Client: The target is the SCA7 domain of human Ataxin-7-like protein 2: RKMARKECDLNRQCGVINPETKKICTRLLTCKIHSVHQRREVQGRAKDFDVLVAELKANSRKGESPKE

The starting design is a 93-residue minibinder: SPPSSAELEEMWEKLEDRVLEFARERAEEYRKKGRVTRDDIEDFAKMFVEEIKGDPELYAALLAIAANNGEASEAEIFKDEELIQKLLEIFNN

Predicted complex (target, then binder):
Amino acid sequence: RKMARKECDLNRQCGVINPETKKICTRLLTCKIHSVHQRREVQGRAKDFDVLVAELKANSRKGESPKE
Amino acid sequence: SPPSSAELEEMWEKLEDRVLEFARERAEEYRKKGRVTRDDIEDFAKMFVEEIKGDPELYAALLAIAANNGEASEAEIFKDEELIQKLLEIFNN
């Protein structure tokens, strides 16, 4: 219920809407189901798609190596 | 005609299930190596691709997803961050 209105975070998630199923894709920005072209055309992201992808990968890298 | 988004989702789910099953079968060997990193995923991906060549339906799905992303690479699915994280979880736990 807490997430009912905000099913997709367009700054972290794919966001492509399937015109046949009407579902929004909630996979991460690196989604391989939808093409790069489709993901770049999604409206409502706060920054360029490629910038957001780089941030996602950098944040995942930081969480991967806690040994410091 | 090209696959629909719904068909691509179904192809992805089948591929992901097979990748994760293949990973679980090898988890003990990877855990013996100590910390598994993204570089180790490259070697795993090569083994997976060779494995599914014996399964024409899954191999065709692999290539269809790569083509949908503008690539001919058999390893394109292994650039998906969600899949990478699931693999690292399997190999490091």

Where does it sit?

Consultant: Mainly on the target loop from Arg27 to Ser35, which mixes basic and hydrophobic side chains. Binder Trp12 lies against target Arg27, Lys32 and Ile33, while binder Asp80 and Glu82 form salt bridges with that arginine. Other contacts reach the target's helices at Arg39, Ser60 and Glu64. All structures and binding effects here are computed predictions, not laboratory measurements.

Client: Binder Asn69 hydrogen-bonds to target Arg39 and the Lys32 backbone, while binder Lys79 only grazes the target. Is predicted binding preserved with Asn69→Asp + Lys79→Thr?

Consultant: No, predicted binding is reduced, so the start remains our working design. Asp69 forms salt bridges with target Lys32 and Arg39 but loses the backbone bond, and Thr79 has no steady contact. That bond may matter more than added charge, though neither swap is tested alone.

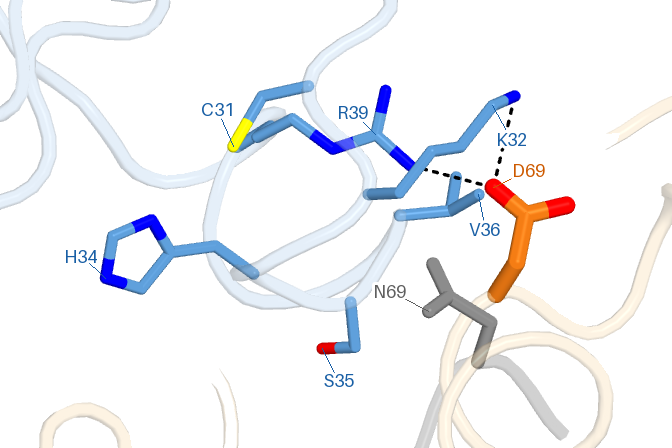
Asn69→Asp near target Lys32 and Arg39, with the old side chain gray, the new one orange and target residues blue. These views use one predicted model apiece and draw its polar contacts as dashes; the discussion ignores those that don't recur across predictions.

Client: How does Leu62→Val + Glu89→Asp rank against the working design? Neither old residue has a lasting target contact.

Consultant: Level with it in the predictions, so neither swap is kept. The replacements also stay off the target, which probably explains the tolerance.

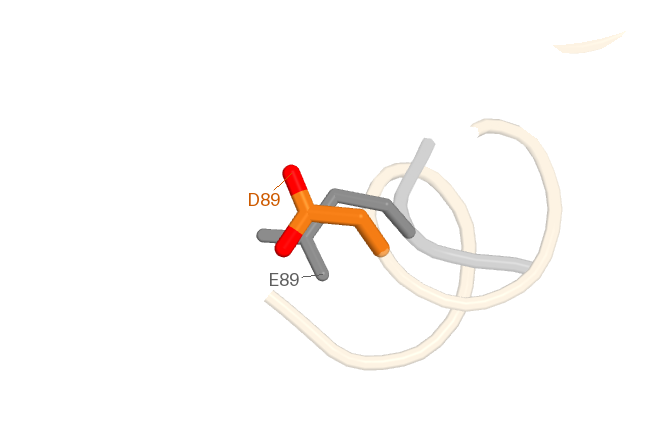
Glu89→Asp, with no target residue close enough to draw.

Client: Would Ser5→Tyr + Arg18→Lys + Val19→Ile + Asp43→Glu make a stronger or weaker predicted binder? Only Ser5 reaches the target, brushing Asn18, Ile33 and His34.

Consultant: Weaker, by prediction. Tyr5 spreads over target Val16 to Pro19 and His34 and hydrogen-bonds to Gln38, but binder Asn69 loses its bond to target Arg39. The bulky ring may nudge the binder out of place, or the other swaps may disturb its helices.

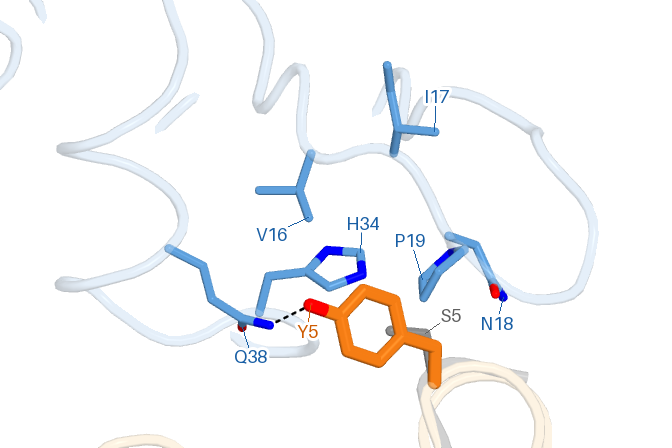
Ser5→Tyr beside target Val16 to Pro19, His34 and Gln38.

Client: Binder Arg38, in helix 2, pairs with target Glu64 but sits near Arg61, and binder Ile77 skims target Lys32. Might Arg38→Tyr + Ile77→Val be expected to bind more poorly?

Consultant: No, it is predicted to bind better and becomes the working design. Tyr38 rests against target Ser60, Arg61 and Glu64, with a backbone hydrogen bond to Glu64, while Val77 stays peripheral. Replacing charge repulsion with aromatic packing is the likeliest reason, although Val77 could contribute.

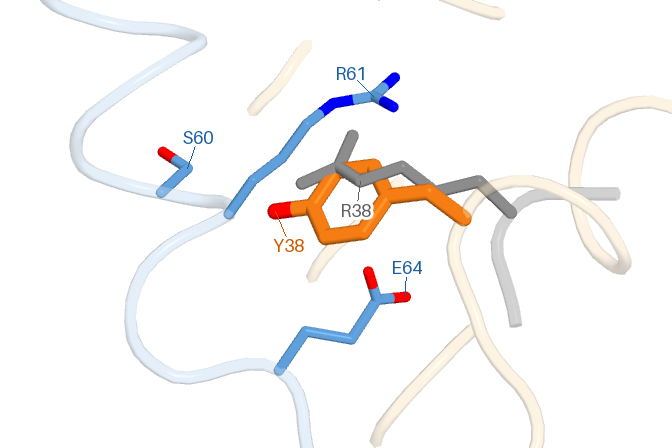
Arg38→Tyr beside target Ser60, Arg61 and Glu64.

Client: Is binding expected to hold with Trp12→Tyr + Tyr38→Arg + Val77→Ile + Lys79→Leu? That reverses both swaps and changes the lightly engaged Lys79 and the ring lying on target Arg27, Lys32 and Ile33.

Consultant: No, modelled binding falls. Tyr12 keeps the same partners and Leu79 hardly engages, while Arg38 again faces target Arg61 without the tyrosine's packing. Renewed repulsion and the smaller ring at 12 are both plausible costs.

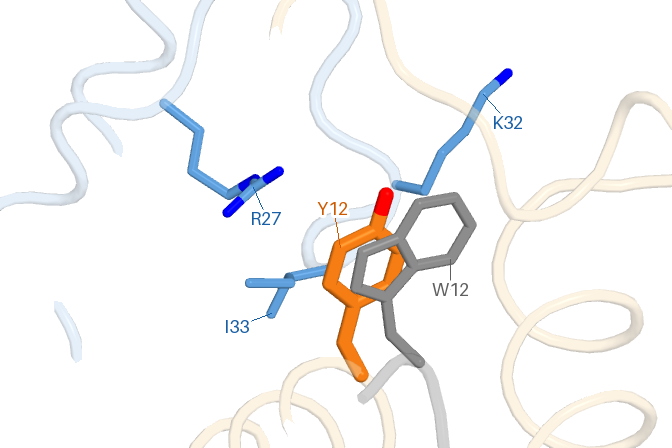
Trp12→Tyr beside target Arg27, Lys32 and Ile33.

Client: Where does Ser5→His + Ala67→Glu + Asn68→His + Lys79→Asp rank? Asn68 leans on target Ser35, Ser5 and Lys79 make glancing contacts, and Ala67 makes none.

Consultant: Above the working design in predicted binding, so all four are carried forward. His5 meets target Asn18 and hydrogen-bonds to His34. His68 bonds to the target backbone at Ile33 and Ser35, Asp79 forms salt bridges with target Lys57 and Arg61, and Glu67 stays free. Both the hydrogen bonds and an acid facing a basic helix could help, but their shares can't be separated.

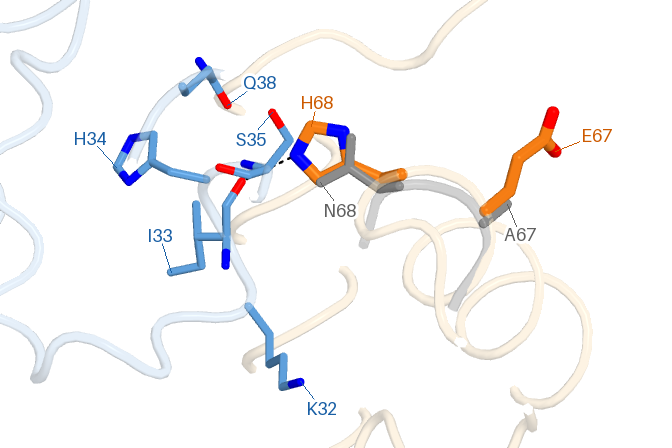
Asn68→His + Ala67→Glu near target Lys32 to Ser35 and Gln38.

Client: Is Thr37→His + Asp39→Tyr + Asp79→Met + Glu81→Asn modelled as stronger or weaker? Thr37 touches target Glu64, Asp39 is free, and Asp79 has those salt bridges. Glu81 lies against target Leu28, Leu56 and Ser60, pairs with Arg61 and makes a backbone bond to Thr30.

Consultant: Far weaker in the prediction, with no reliable placement from which to read contacts. Removing two acids that face the target's basic helix is a plausible cause.

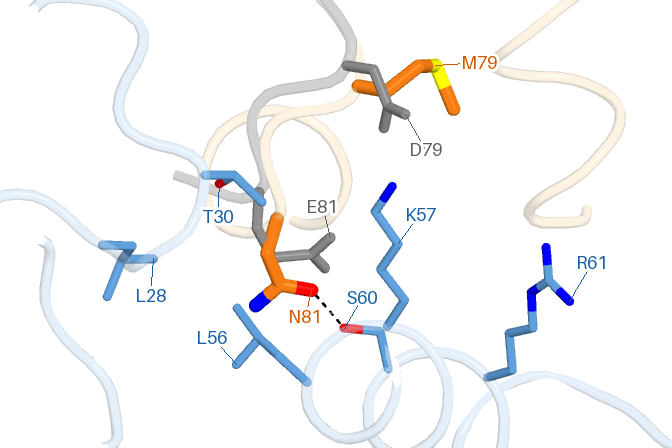
Glu81→Asn + Asp79→Met with target Leu28, Thr30, Leu56, Lys57, Ser60 and Arg61.

Client: Should I expect poorer binding from Glu28→Ala + Ala64→Val + Ile65→Leu + Phe91→Met? Only Ile65 even brushes the target, at Lys32.

Consultant: No, slightly better binding is expected, and this becomes the working design. Leu65 still only brushes the lysine, the others remain off the target, and binder Thr37 and Tyr38 lose contact with target Glu64. The contacts don't explain the small gain.

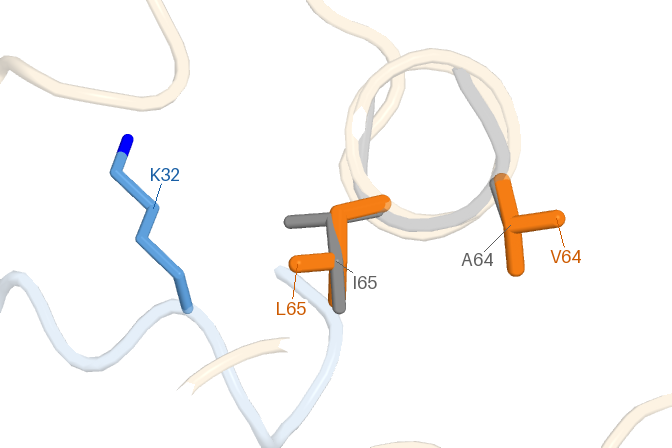
Ile65→Leu + Ala64→Val near target Lys32.

Client: Is modelled binding retained with His5→Gln + Tyr38→Arg + His68→Asn + Asp79→Ala? The histidines hold target Asn18 and Ile33 to Ser35, Tyr38 rests on target Arg61, and Asp79 pairs with target Lys57.

Consultant: No, it is predicted to drop. Hydrogen bonds to target His34 and Ile33 survive, but those to Asn18 and Ser35 go, as does the Lys57 salt bridge. Arg38 again sits by a like charge. Several modest losses may add up.

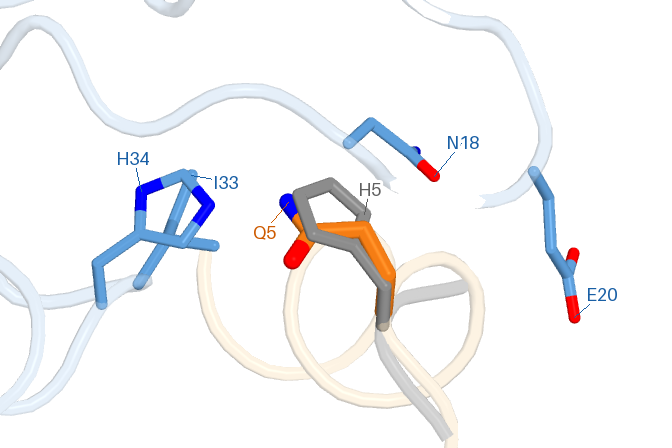
His5→Gln near target Asn18, Glu20, Ile33 and His34.

Client: Binder Ser4 grazes target Glu20, and binder Glu76 makes a backbone hydrogen bond to target Lys32. How does Ser4→Glu + Glu76→Asn compare?

Consultant: Its predicted binding ranks below the working design's. Glu4 brings negative charge near target Glu20, and Asn76 loses the backbone bond. Either could be responsible.

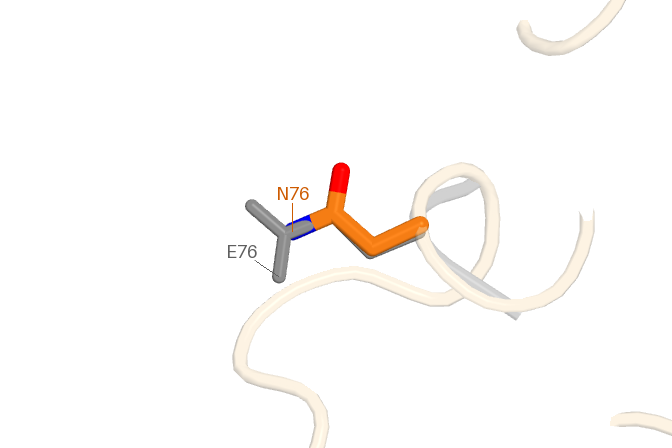
Glu76→Asn, with no target residue near enough to show.

Client: Would the predictions call Glu25→Met + Glu51→Tyr + Asp79→Glu + Glu89→Ala stronger or weaker? Only Asp79 has a steady partner, target Lys57.

Consultant: Weaker, as modelled. Glu79 loses the salt bridge, the other new residues make no contact, and binder Glu76 loses its backbone bond. The longer acid may fit this loop less well, though the remote swaps could also matter.

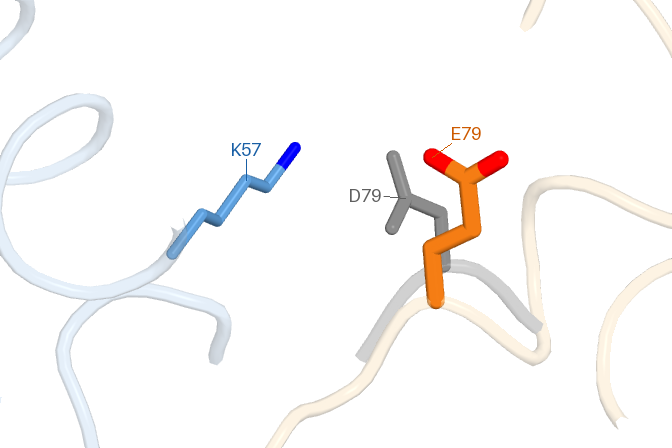
Asp79→Glu near target Lys57.

Client: Might Lys46→Glu + Leu65→Phe + Glu76→Ala + Glu89→Ala be predicted to bind less well? Leu65 skims target Lys32, Glu76 has its backbone bond there, and the others are off the interface.

Consultant: Yes, poorer binding is expected. Phe65 presses against that lysine, but the backbone bond disappears, and binder His5 and Glu9 lose packing on target Ile33. The larger ring may crowd the target loop.

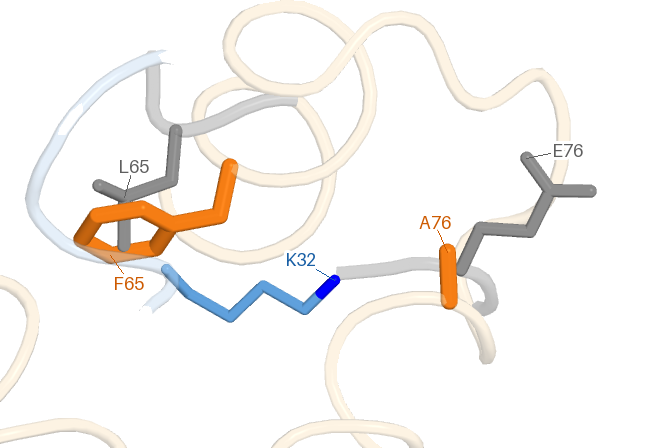
Leu65→Phe + Glu76→Ala near target Lys32.

Client: Is computed binding preserved with Tyr38→Glu + His68→Thr + Asn69→Gln + Asp80→Val? Tyr38 touches target Arg61, His68 and Asn69 bond to the target loop's backbone, and Asp80 pairs with target Arg27.

Consultant: No, predicted binding is greatly reduced, and the binder finds no dependable position. Altering two backbone-binding side chains while removing a salt bridge probably undermines its hold on the loop, but no single swap can be blamed.

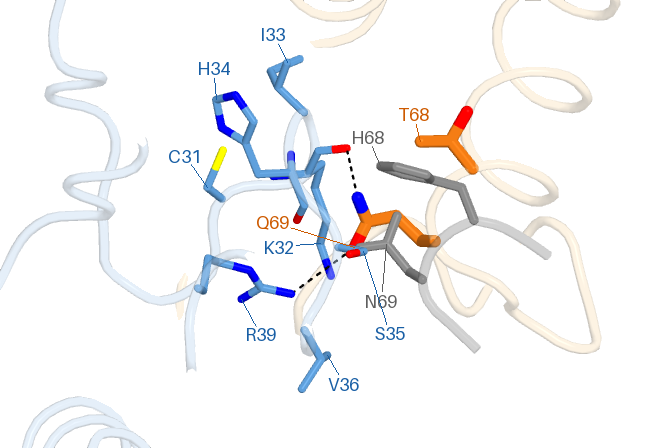
Asn69→Gln + His68→Thr with target Cys31 to Val36 and Arg39.

Client: How would you rank Glu25→Arg + Glu76→Ala? Glu25 has no target partner, and Glu76 has the backbone bond to target Lys32.

Consultant: About level in predicted binding, so the working design stays. Arg25 makes no contact, and here Ala76 keeps the bond. That suggests the glutamate side chain is dispensable provided the backbone stays in place.

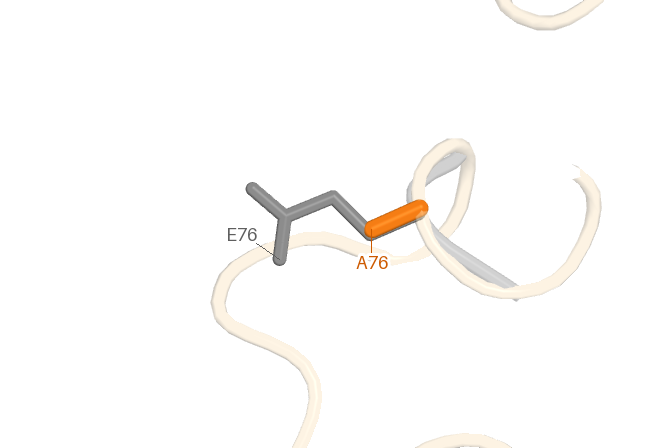
Glu76→Ala, with no target residue within drawing range.

Client: Binder Glu9 lies on target Ile33. Binder Glu81 nestles among target Leu28, Thr30, Leu56 and Ser60, hydrogen-bonding to the threonine and serine. Is Glu9→Ser + Glu81→His expected to be stronger or weaker?

Consultant: Much weaker, according to the prediction. Ser9 scarcely reaches the isoleucine, yet His81 keeps both hydrogen bonds and most of the packing, so the contacts only partly explain the drop. Losing two negative charges against a basic target may contribute.

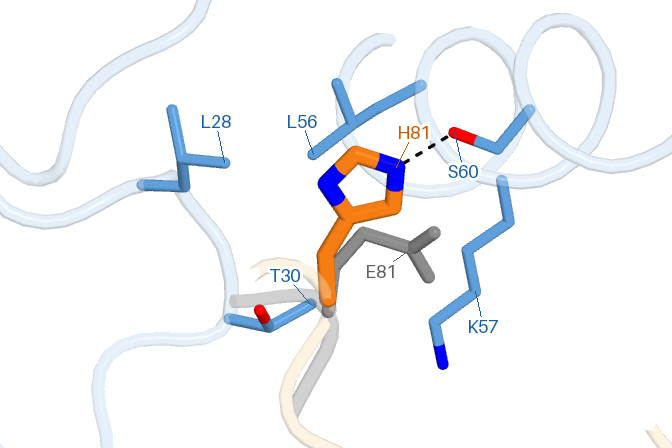
Glu81→His among target Leu28, Thr30, Leu56, Lys57 and Ser60.

Client: Is His5→Tyr + Trp12→Glu + Asn69→Gln + Leu88→Asn predicted to bind more poorly? On the target, His5 bonds to Asn18 and His34, Trp12 covers Lys32 and Ile33, Asn69 links Lys32 and Arg39, and Leu88 grazes Glu64.

Consultant: Yes, far poorer binding is expected, and the binder shifts. Tyr5 bonds to target Gln38 and Glu12 pairs with target Arg27, but Gln69 misses target Arg39 and Asn88 has no steady contact. The new polar contacts apparently can't make up for the tryptophan's broad surface and the lost hydrogen bonds.

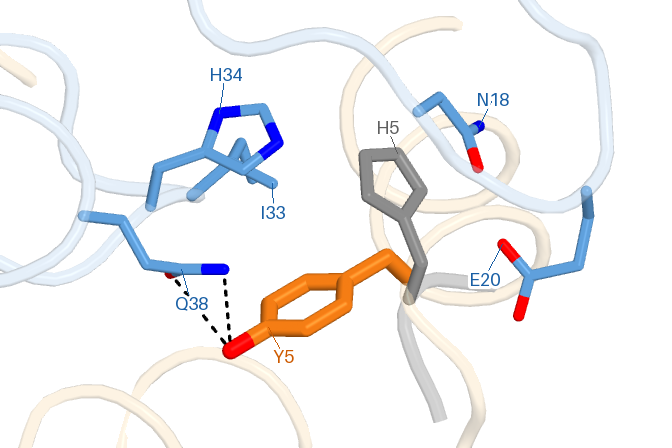
His5→Tyr near target Asn18, Glu20, Ile33, His34 and Gln38.

Client: Is binding expected to survive Glu71→Tyr + Glu81→Tyr? Glu71 forms a salt bridge with target Lys32, and Glu81 sits between the target's loop and helix, by Leu28 and Leu56.

Consultant: It is predicted to fall sharply, and no trustworthy arrangement emerges. Both charges are gone, and tyrosine may be too bulky for the space at 81.

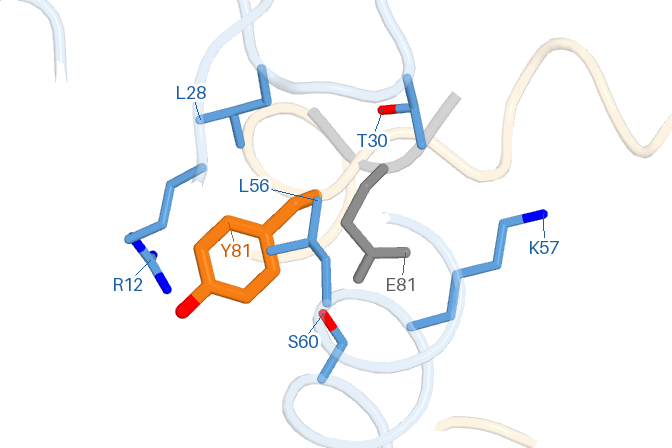
Glu81→Tyr with target Arg12, Leu28, Thr30, Leu56, Lys57 and Ser60.

Client: Where would you place Lys14→Arg + Glu76→Ala + Asp79→Glu + Asn93→Gln? Glu76 bonds to target Lys32, Asp79 pairs with target Lys57, and the others have no partner.

Consultant: Below the working design, by prediction. Glu79 pairs with target Lys32 instead, Ala76 loses the backbone bond, and the others stay unengaged. Since alanine at 76 is tolerated in another design, suspicion falls more on the longer acid.

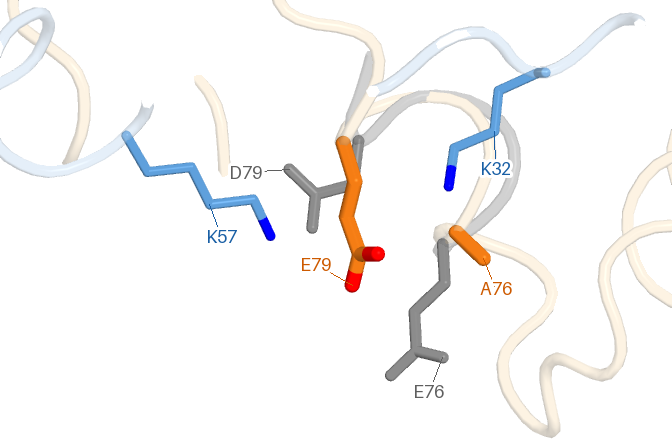
Asp79→Glu + Glu76→Ala near target Lys32 and Lys57.

Client: Would Leu8→Phe + Tyr38→Trp + Asp80→Trp + Glu82→Trp be modelled as stronger or weaker? Leu8 brushes target Ile33, Tyr38 rests on target Arg61, and both acids pair with target Arg27.

Consultant: Far weaker as computed, with a placement too uncertain to assign contacts. Trading both of Arg27's acidic partners for large rings probably costs charge pairing and fit together.

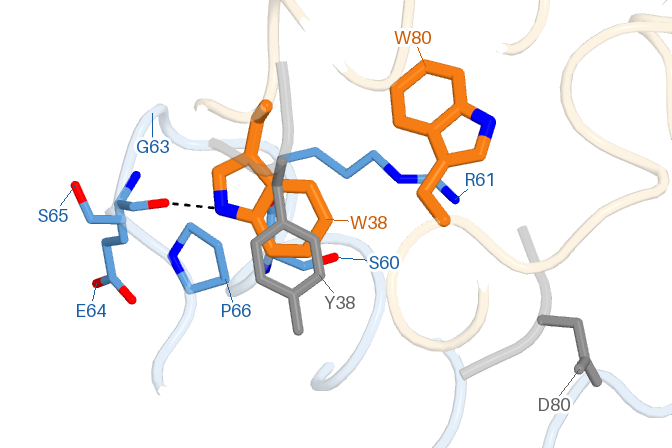
Tyr38→Trp + Asp80→Trp, with the old binder laid onto the new pose, near target Ser60, Arg61 and Gly63 to Pro66.

Client: Which design is best overall?

Consultant: The one carrying Arg38→Tyr + Ile77→Val, then Ser5→His + Ala67→Glu + Asn68→His + Lys79→Asp, then Glu28→Ala + Ala64→Val + Ile65→Leu + Phe91→Met. It is predicted to bind far better than the start, with moderate confidence in its interface.

Its sequence is: SPPSHAELEEMWEKLEDRVLEFARERAAEYRKKGRVTYDDIEDFAKMFVEEIKGDPELYAALLVLAEHNGEASEAEVFDDEELIQKLLEIMNN

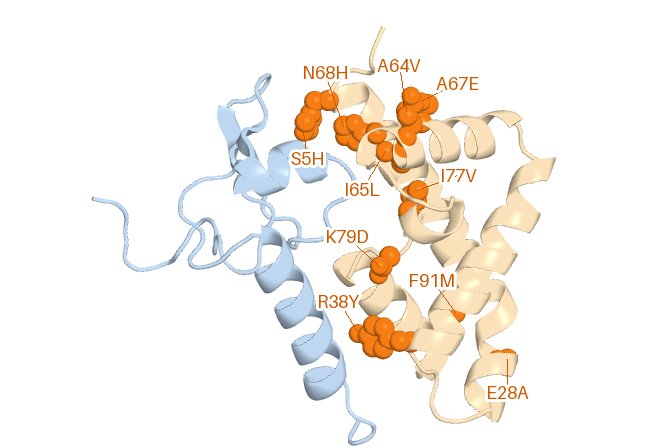
The whole final complex, with the target pale blue, the binder pale orange and side chains that differ from the start as orange spheres.

Client: So what does this target want from a binder?

Consultant: The predictions favor well-placed acids facing its basic residues: binder Glu71 for target Lys32, Asp79 for target Lys57, and Asp80 and Glu82 for target Arg27. They also favor binder Glu81 between the target's loop and helix. Every design replacing it fares far worse, although always alongside other swaps.

Along the target loop, they favor a broad aromatic at binder position 12, Glu9 against target Ile33, and side chains suited to hydrogen bonding: histidine at 5 and 68, and asparagine at 69. At binder position 38, tyrosine suits target Arg61 better than another arginine, while at 76 the backbone bond seems to matter more than the side chain.

The predictions argue against bringing like charges together, lengthening Asp79, or replacing the acids at 80 to 82 with neutral or bulky residues. They also caution against gaining a salt bridge or extra packing at the expense of hydrogen bonds to the target loop.